# Fitting a helical minibinder to a methyltransferase DNA-binding domain

The surface this binder covers is mostly helical, with tryptophan, phenylalanine and valine side chains set among polar neighbours and bordered by loops. It belongs to a methylated-DNA-[protein]-cysteine S-methyltransferase DNA binding domain-containing protein from Bacteria candidate phyla.

Target: MPKVSKSQSAFAQAVYQLVRAIPKGKVMTYGQVAALLGHPRAAQQVGWVLHWSDFKEVPYQRVVNRFGSLADGYTRGGRQAHKFDLESEGIEVQDDMTIDLDRYLWHPPVKAVPKLARPEDLVLIDFASRPPRSNKIR

Starting binder, 68 residues: SEALDRAFEATYEEAKALPDPESQLYAEMGRMFLDKAERARAAGDEEKLREVEKQMREYMEGFQAYLQ

Predicted complex (target, then binder):
Amino acid sequence: MPKVSKSQSAFAQAVYQLVRAIPKGKVMTYGQVAALLGHPRAAQQVGWVLHWSDFKEVPYQRVVNRFGSLADGYTRGGRQAHKFDLESEGIEVQDDMTIDLDRYLWHPPVKAVPKLARPEDLVLIDFASRPPRSNKIR
Amino acid sequence: SEALDRAFEATYEEAKALPDPESQLYAEMGRMFLDKAERARAAGDEEKLREVEKQMREYMEGFQAYLQ
């Protein structure tokens, strides 16, 4: 098999690890996840990583936007499917398809946050660990 | 479409060339989208391909906003 470069990025793996740690009945926002992983501008990338997850045990229903709004692009069932999944966990969804973030937002303890190489470490690592230009056959 | 593919590749190459961490994160995501699109085409999965292409446009818009 080729190297695991076909698999998940370090960022994606950190997103999955953090989202798996969200307790049932609690949520995080995309921006909160991004910021805790050292990429405060990467909320959209968190959304993409969760959308394209190949892992069925990632509880992506527990991630909402900064307004507490349910996702229109949530699976094929959209916001209604998202509502169903959150309600099955005991989260109250309001008539406007939002949840009360003051009530449900999870603030993870430090130990629950995956250790990801800092952005500057990634740049330095990329420079220092630059292999010969043969990472792909073409 | 061909126009989308060319525009996406140009944006992806631009992200790869910039050393800052956020540009490098965009480069990682761009590689993921290229892989997803290739797999959807090989499988003939038109619904998945349309979905990937929508997100490829979002990617280009997001990266341009970040560069501002």

All structures and binding effects described here come from computational prediction, not from measurements at the bench.

The binder presents its second and third helices. Its Leu25 lies against target Phe11, His39 and Gln45, while its Tyr26, Met29, Phe33 and Tyr59 gather around target Trp48. Binder Met32, Lys36, Lys48, Glu51 and Val52 meet target Trp52, and binder Gln55 spans both tryptophans. Each round edits the parent, the best design so far, and is judged against it.

## Round 1: L25I

L25I likely disfavors complex formation, by prediction, and the parent stays. The helix 2 leucine rests against target Phe11, His39 and Gln45, whereas the variant cannot be placed reliably. Isoleucine is equally greasy, so its branching next to the backbone may be the difficulty.

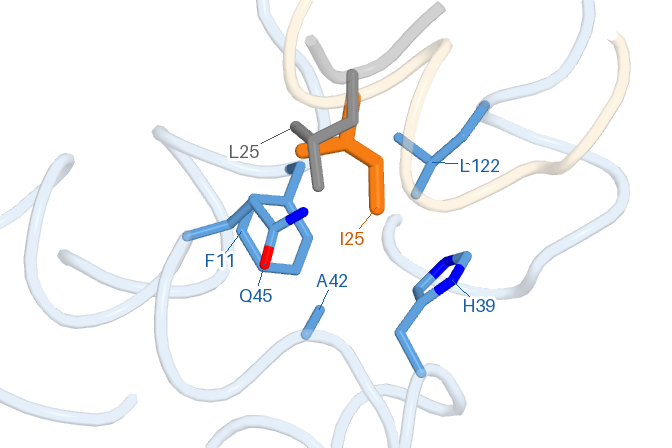
L25I near target Phe11, His39 and Gln45, with the old side chain gray, the new one orange and target residues blue. Dashes in these pictures mark polar contacts in a single prediction; the description keeps to bonds found in a majority of the models.

## Round 2: E9L and Y66H

With E9L and Y66H, predicted binding improves greatly, and this becomes the parent. In helix 1, Glu9 has no settled partner, but leucine reaches target Met1 and Pro2. In helix 3, histidine gives up Tyr66's contact with target Arg41. Binder Met32 also gains target Trp48. The added nonpolar contact is a plausible cause, though neither edit is tested alone.

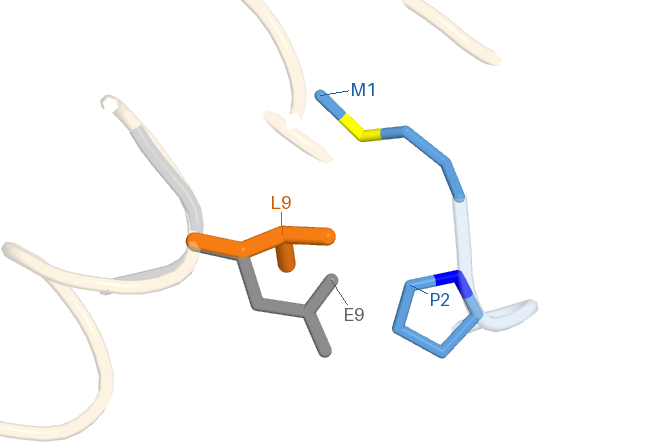
E9L beside target Met1 and Pro2, with the old binder laid onto the new pose.

## Round 3: V52F and E58L

Basically, V52F and E58L push predicted binding sharply downward, and both are dropped. In the parent's helix 3, Val52 touches target Trp52 and Glu58 hydrogen-bonds to target Trp48. The variant has no trustworthy pose. Phenylalanine may crowd one tryptophan, and leucine cannot accept a hydrogen bond from the other.

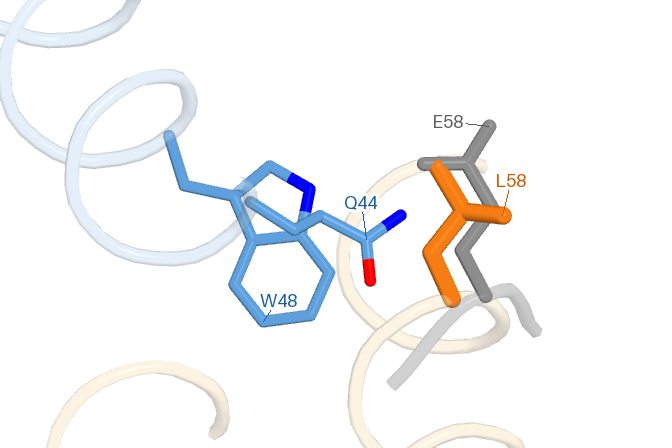
E58L near target Gln44 and Trp48, with the variant laid onto the parent's pose.

## Round 4: Y26F

Y26F likely leaves modelled complex formation about unchanged, so tyrosine stays. Removing this helix 2 hydroxyl costs the hydrogen bond to target Gln45, but the ring still lies against Gln45 and Trp48. The binder shifts: its Phe33 leaves target Trp48, for example, while its Met29 gains target Trp52. Such exchanges may cancel out.

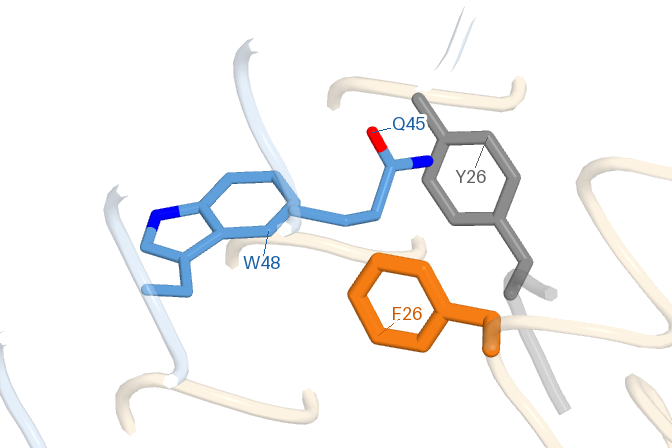
Y26F beside target Gln45 and Trp48.

## Round 5: R39E

As for R39E, predicted binding improves, and the edit is carried forward. The helix 2 arginine has no persistent target contact, and the glutamate sits near target Asp54, a like charge that should repel it. The contacts do not explain this gain.

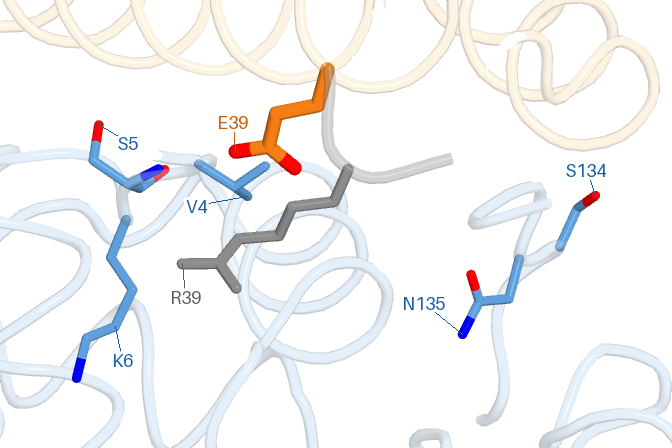
R39E with target Val4, Ser5 and Lys6.

## Round 6: K48R and E58Y

K48R and E58Y push computed binding far downward and are discarded. Both sit in helix 3. Arginine keeps the lysine's contact with target Trp52, but tyrosine only grazes target Gln44 and Trp48, losing Glu58's hydrogen bond. The pose moves, and hydrogen bonds to target Gln45, His51 and Trp52 disappear, although binder Gln55 finds one to Trp48. Losing the glutamate may unsettle this polar network.

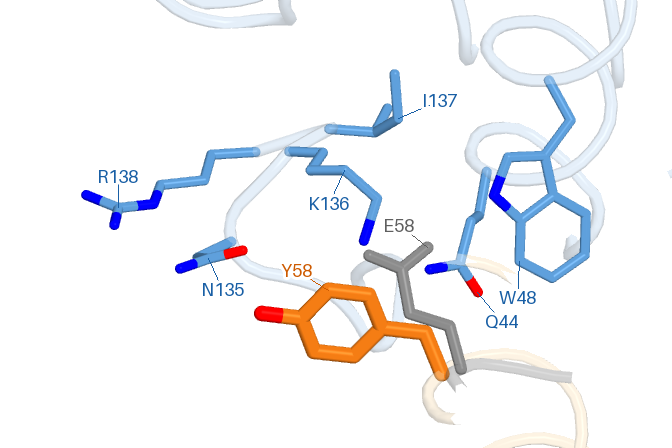
E58Y near target Gln44 and Trp48.

## Round 7: K36L and A37L

K36L and A37L are predicted to favor complex formation, and both join the parent. In helix 2, Lys36 lies along target Trp52, hydrogen-bonds to its backbone and forms a salt bridge with target Asp54. Leucine keeps only the ring contact, which suits a nonpolar side chain. Binder Glu39 also loses its awkward proximity to Asp54. Binder Leu37 has no regular target partner but could act through the fold, so the credit cannot be divided.

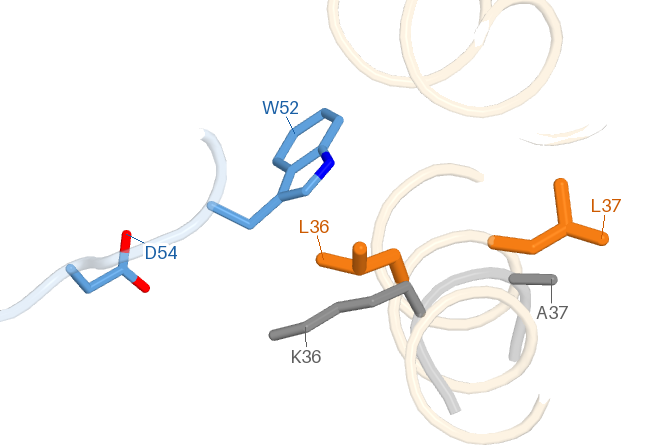
K36L and A37L with target Trp52 and Asp54.

## Round 8: L36I and E47I

With L36I and E47I, predicted binding is essentially unaffected, and the parent stands. Binder Ile36 still meets target Trp52. In helix 3, Ile47 merely brushes target Arg76, where glutamate forms a salt bridge. That bridge seems dispensable, unless the edits offset each other.

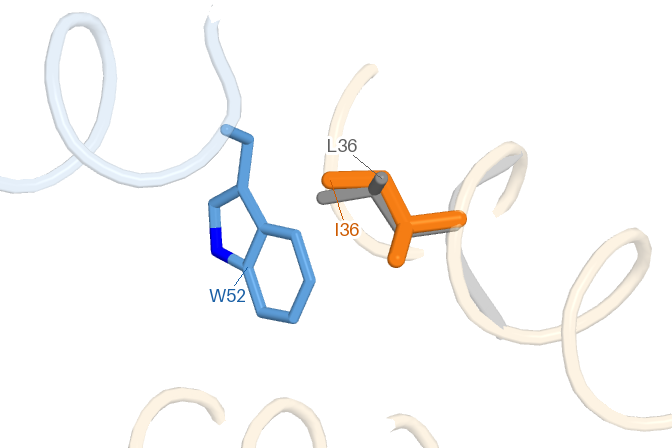
L36I beside target Trp52, with the old binder laid onto the new pose.

## Round 9: E38R and Q55H

Basically, E38R and Q55H move predicted binding nowhere, and neither is kept. Binder position 38, in helix 2, stays clear of the target. In helix 3, histidine reproduces the glutamine's contacts with target Trp48 and Trp52, including the hydrogen bond to the latter, and takes over contact with target His51 from binder Glu51.

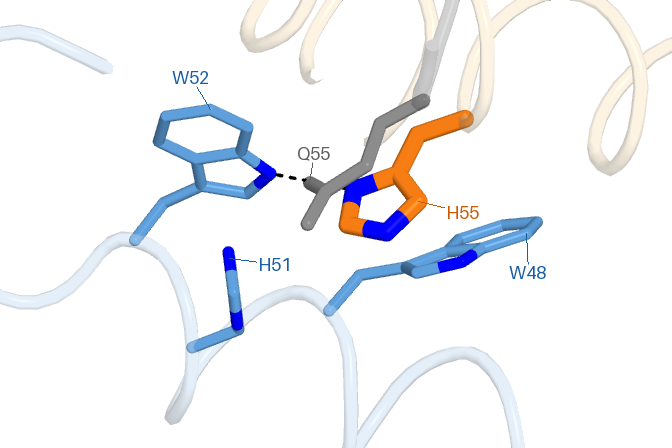
Q55H among target Trp48, His51 and Trp52.

## Round 10: M29F and K48R

M29F and K48R are expected to disfavor complex formation, so the parent remains. In helix 2, phenylalanine retains the methionine's partners, target Gln45, Trp48 and Val49, and adds Phe11. Binder Arg48 still touches target Trp52. However, the pose shifts, taking binder Tyr26 and Met32 off target Trp48 and binder Glu28 off the Phe11 backbone. The rigid ring may displace its neighbours, though K48R could contribute.

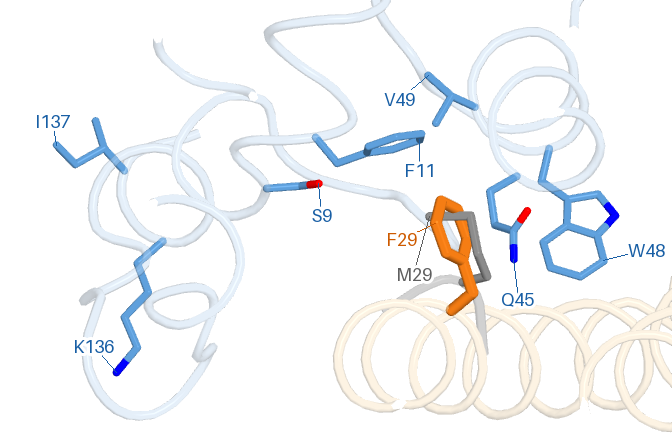
M29F among target Phe11, Gln45, Trp48 and Val49.

## Round 11: L36N

In the case of L36N, predicted binding suffers badly, and leucine stays. Asparagine still touches target Trp52 and even adds a hydrogen bond to target Lys6. Leucine, isoleucine and the stem of lysine all offer hydrocarbon to the ring, and a short amide, costly to strip of water, is probably a poor substitute.

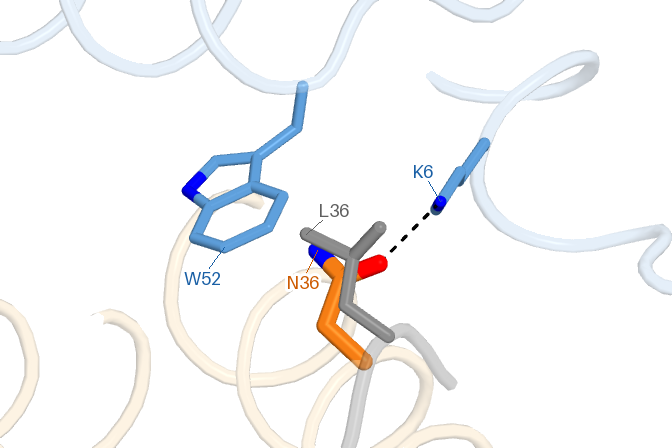
L36N with target Lys6 and Trp52.

## Round 12: E28D and E58H

E28D and E58H drive modelled binding steeply downward and are dropped. In the parent's helix 2, Glu28 hydrogen-bonds to target Ser9 and the Phe11 backbone, while its Glu58 holds target Trp48. The variant's placement is uncertain. Aspartate may be too short to reach, and histidine may not replace a carboxylate.

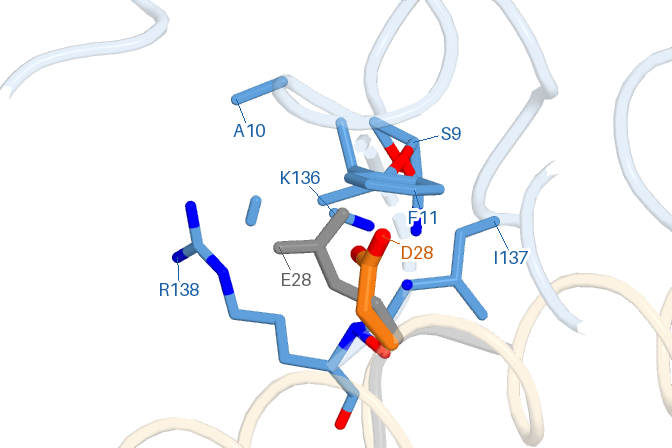
E28D near target Ser9, Ala10 and Phe11, with the variant laid onto the parent's pose.

## Round 13: E28L and R31S

E28L and R31S likely disfavor the modelled complex, and neither is retained. Leucine touches target Ser9 and Phe127 but cannot make Glu28's hydrogen bonds. Further along helix 2, serine replaces an unengaged arginine and bonds to target Arg130 and Arg133. The shifted binder picks up target Ile137 and loses its hydrogen bond to Gln45. New contacts with the target's tail apparently fail to repay those losses.

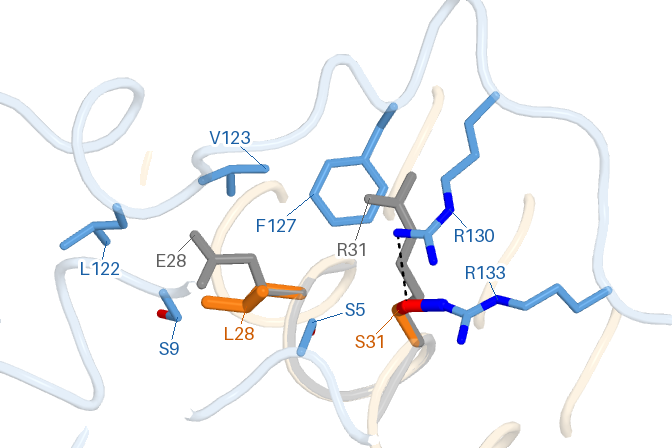
E28L and R31S with target Ser9, Phe127, Arg130 and Arg133, the old binder laid onto the new pose.

## Round 14: M29L

With M29L, computed binding is about the same, and methionine stays. Leucine keeps target Gln45 but loses Trp48 and Val49, while binder Glu58 settles against Trp48. The position seems to tolerate an aliphatic side chain of shorter reach.

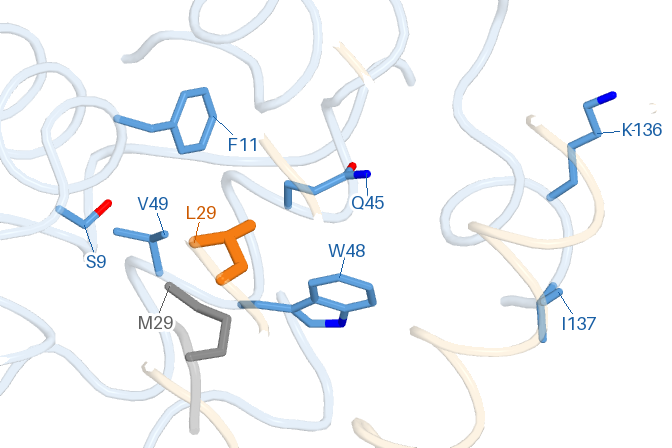
M29L near target Gln45, Trp48 and Val49.

## Round 15: R31M

R31M pushes predicted binding neither way, leaving the parent in place. Neither side chain engages the target consistently, which probably explains why removing the charge matters little. Binder Glu58 again adds packing against target Trp48, without evident benefit.

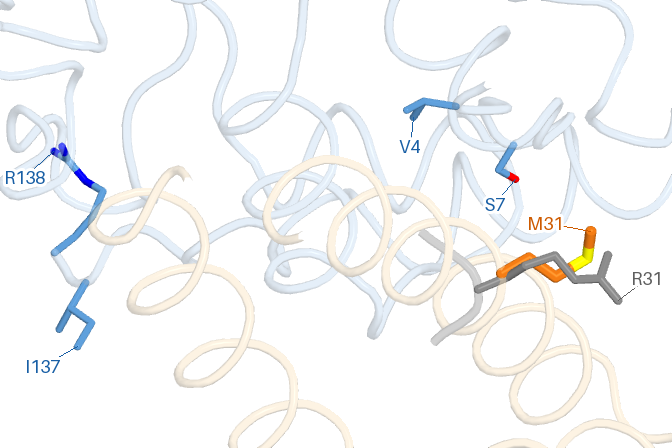
R31M with target Val4, Ser7, Ile137 and Arg138.

## Round 16: E2R and M60I

E2R and M60I are predicted to leave complex formation largely unaffected and are not kept. These positions, in helices 1 and 3, make no lasting target contact before or after, although the pose shifts.

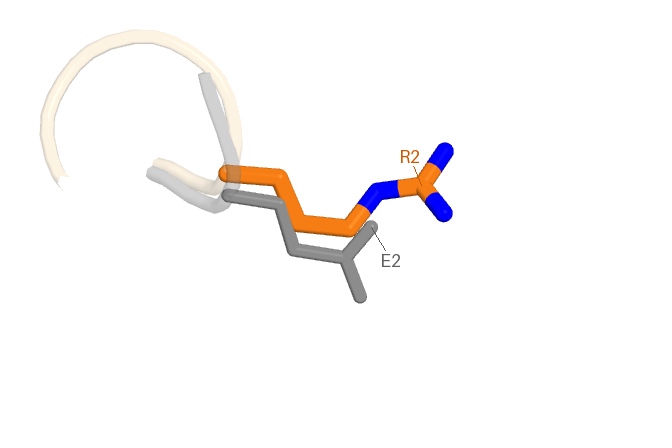
E2R with the old binder laid onto the new pose and no target residue close enough to draw.

## Round 17: R31S and E51N

For R31S and E51N, expected binding hardly changes, and the parent holds. Serine gains a hydrogen bond to the backbone of target Val4. In helix 3, the shorter asparagine keeps target Trp52 but loses His51. These contacts may be minor, or may balance.

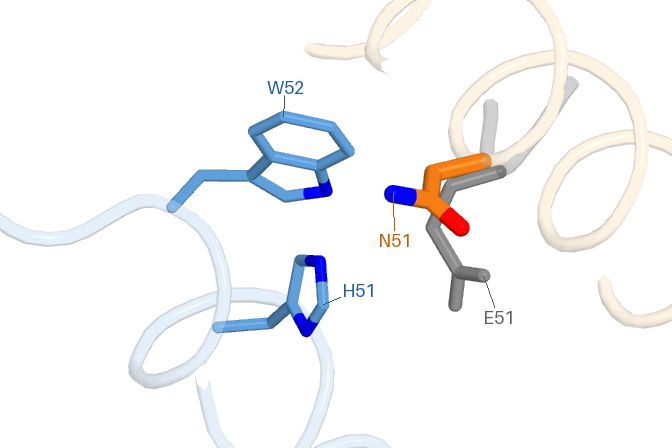
E51N beside target His51 and Trp52.

## Round 18: P21I and E58F

Basically, P21I and E58F send predicted binding far downward, and both are rejected. In helix 2, isoleucine rests against target His39, which proline only skims. Phenylalanine forfeits Glu58's bond to target Trp48 and finds no stable partner. The binder moves, losing hydrogen bonds to target Gln45 and Trp52. Suspicion again falls on replacing Glu58, though removing proline could also alter the helix.

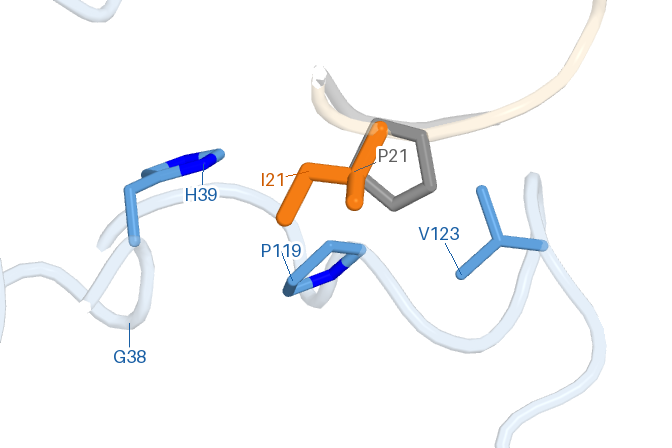
P21I near target Gly38 and His39.

## Round 19: L25Q

L25Q is predicted to disfavor complex formation strongly, so leucine stays. Glutamine still touches target Phe11 and His39, hydrogen-bonding to the latter, but loses Gln45. As the pose shifts, binder Tyr26 leaves target Trp48 and binder Glu28 releases the Phe11 backbone. Taken with L25I, this suggests a site sensitive to both shape and polarity.

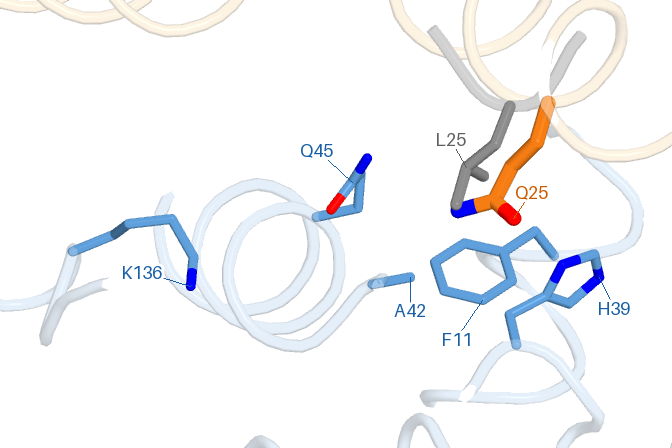
L25Q among target Phe11, His39, Ala42 and Gln45.

## The best design

The round 7 design ranks best, with predicted binding far better than the start. It carries E9L, K36L, A37L, R39E and Y66H, and its interface is modelled confidently.

Final binder: SEALDRAFLATYEEAKALPDPESQLYAEMGRMFLDLLEEARAAGDEEKLREVEKQMREYMEGFQAHLQ

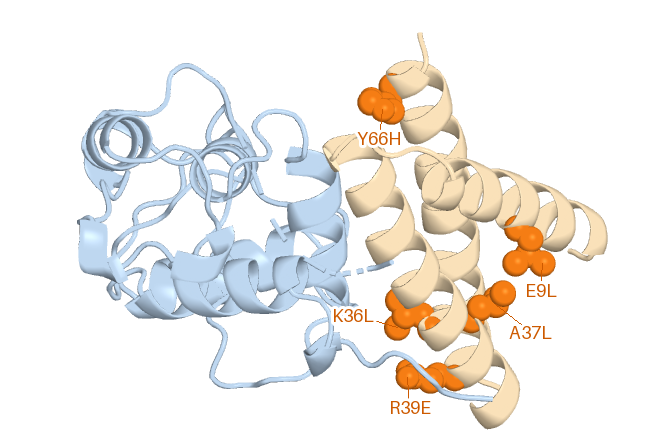
The final complex, with the target pale blue, the binder pale orange and side chains that differ from the start as orange spheres.

## What this target wants

The predictions favor a largely nonpolar cover for the target's tryptophans: binder Tyr26, Met29, Met32, Phe33 and Tyr59 around Trp48, and binder Leu36 and Val52 against Trp52. Binder position 55 spans both rings as glutamine or histidine. At binder position 25, leucine best suits the patch around target Phe11 and His39. Phenylalanine at 26 and leucine at 29 are tolerated.

They also favor glutamate at binder positions 28 and 58, the first bonding to target Ser9 and the Phe11 backbone, the second to target Trp48. Every variant replacing either ranks lower, though always with a second edit present. Binder Glu39 helps for reasons unseen, while positions 2, 31, 38 and 60 appear permissive.

The predictions argue against polar amides at binder positions 25 and 36 and, less certainly, against aromatic bulk at 29 and 52 or arginine at 48. An extra hydrogen bond or peripheral contact is a poor trade when it costs the central packing or the glutamate anchors.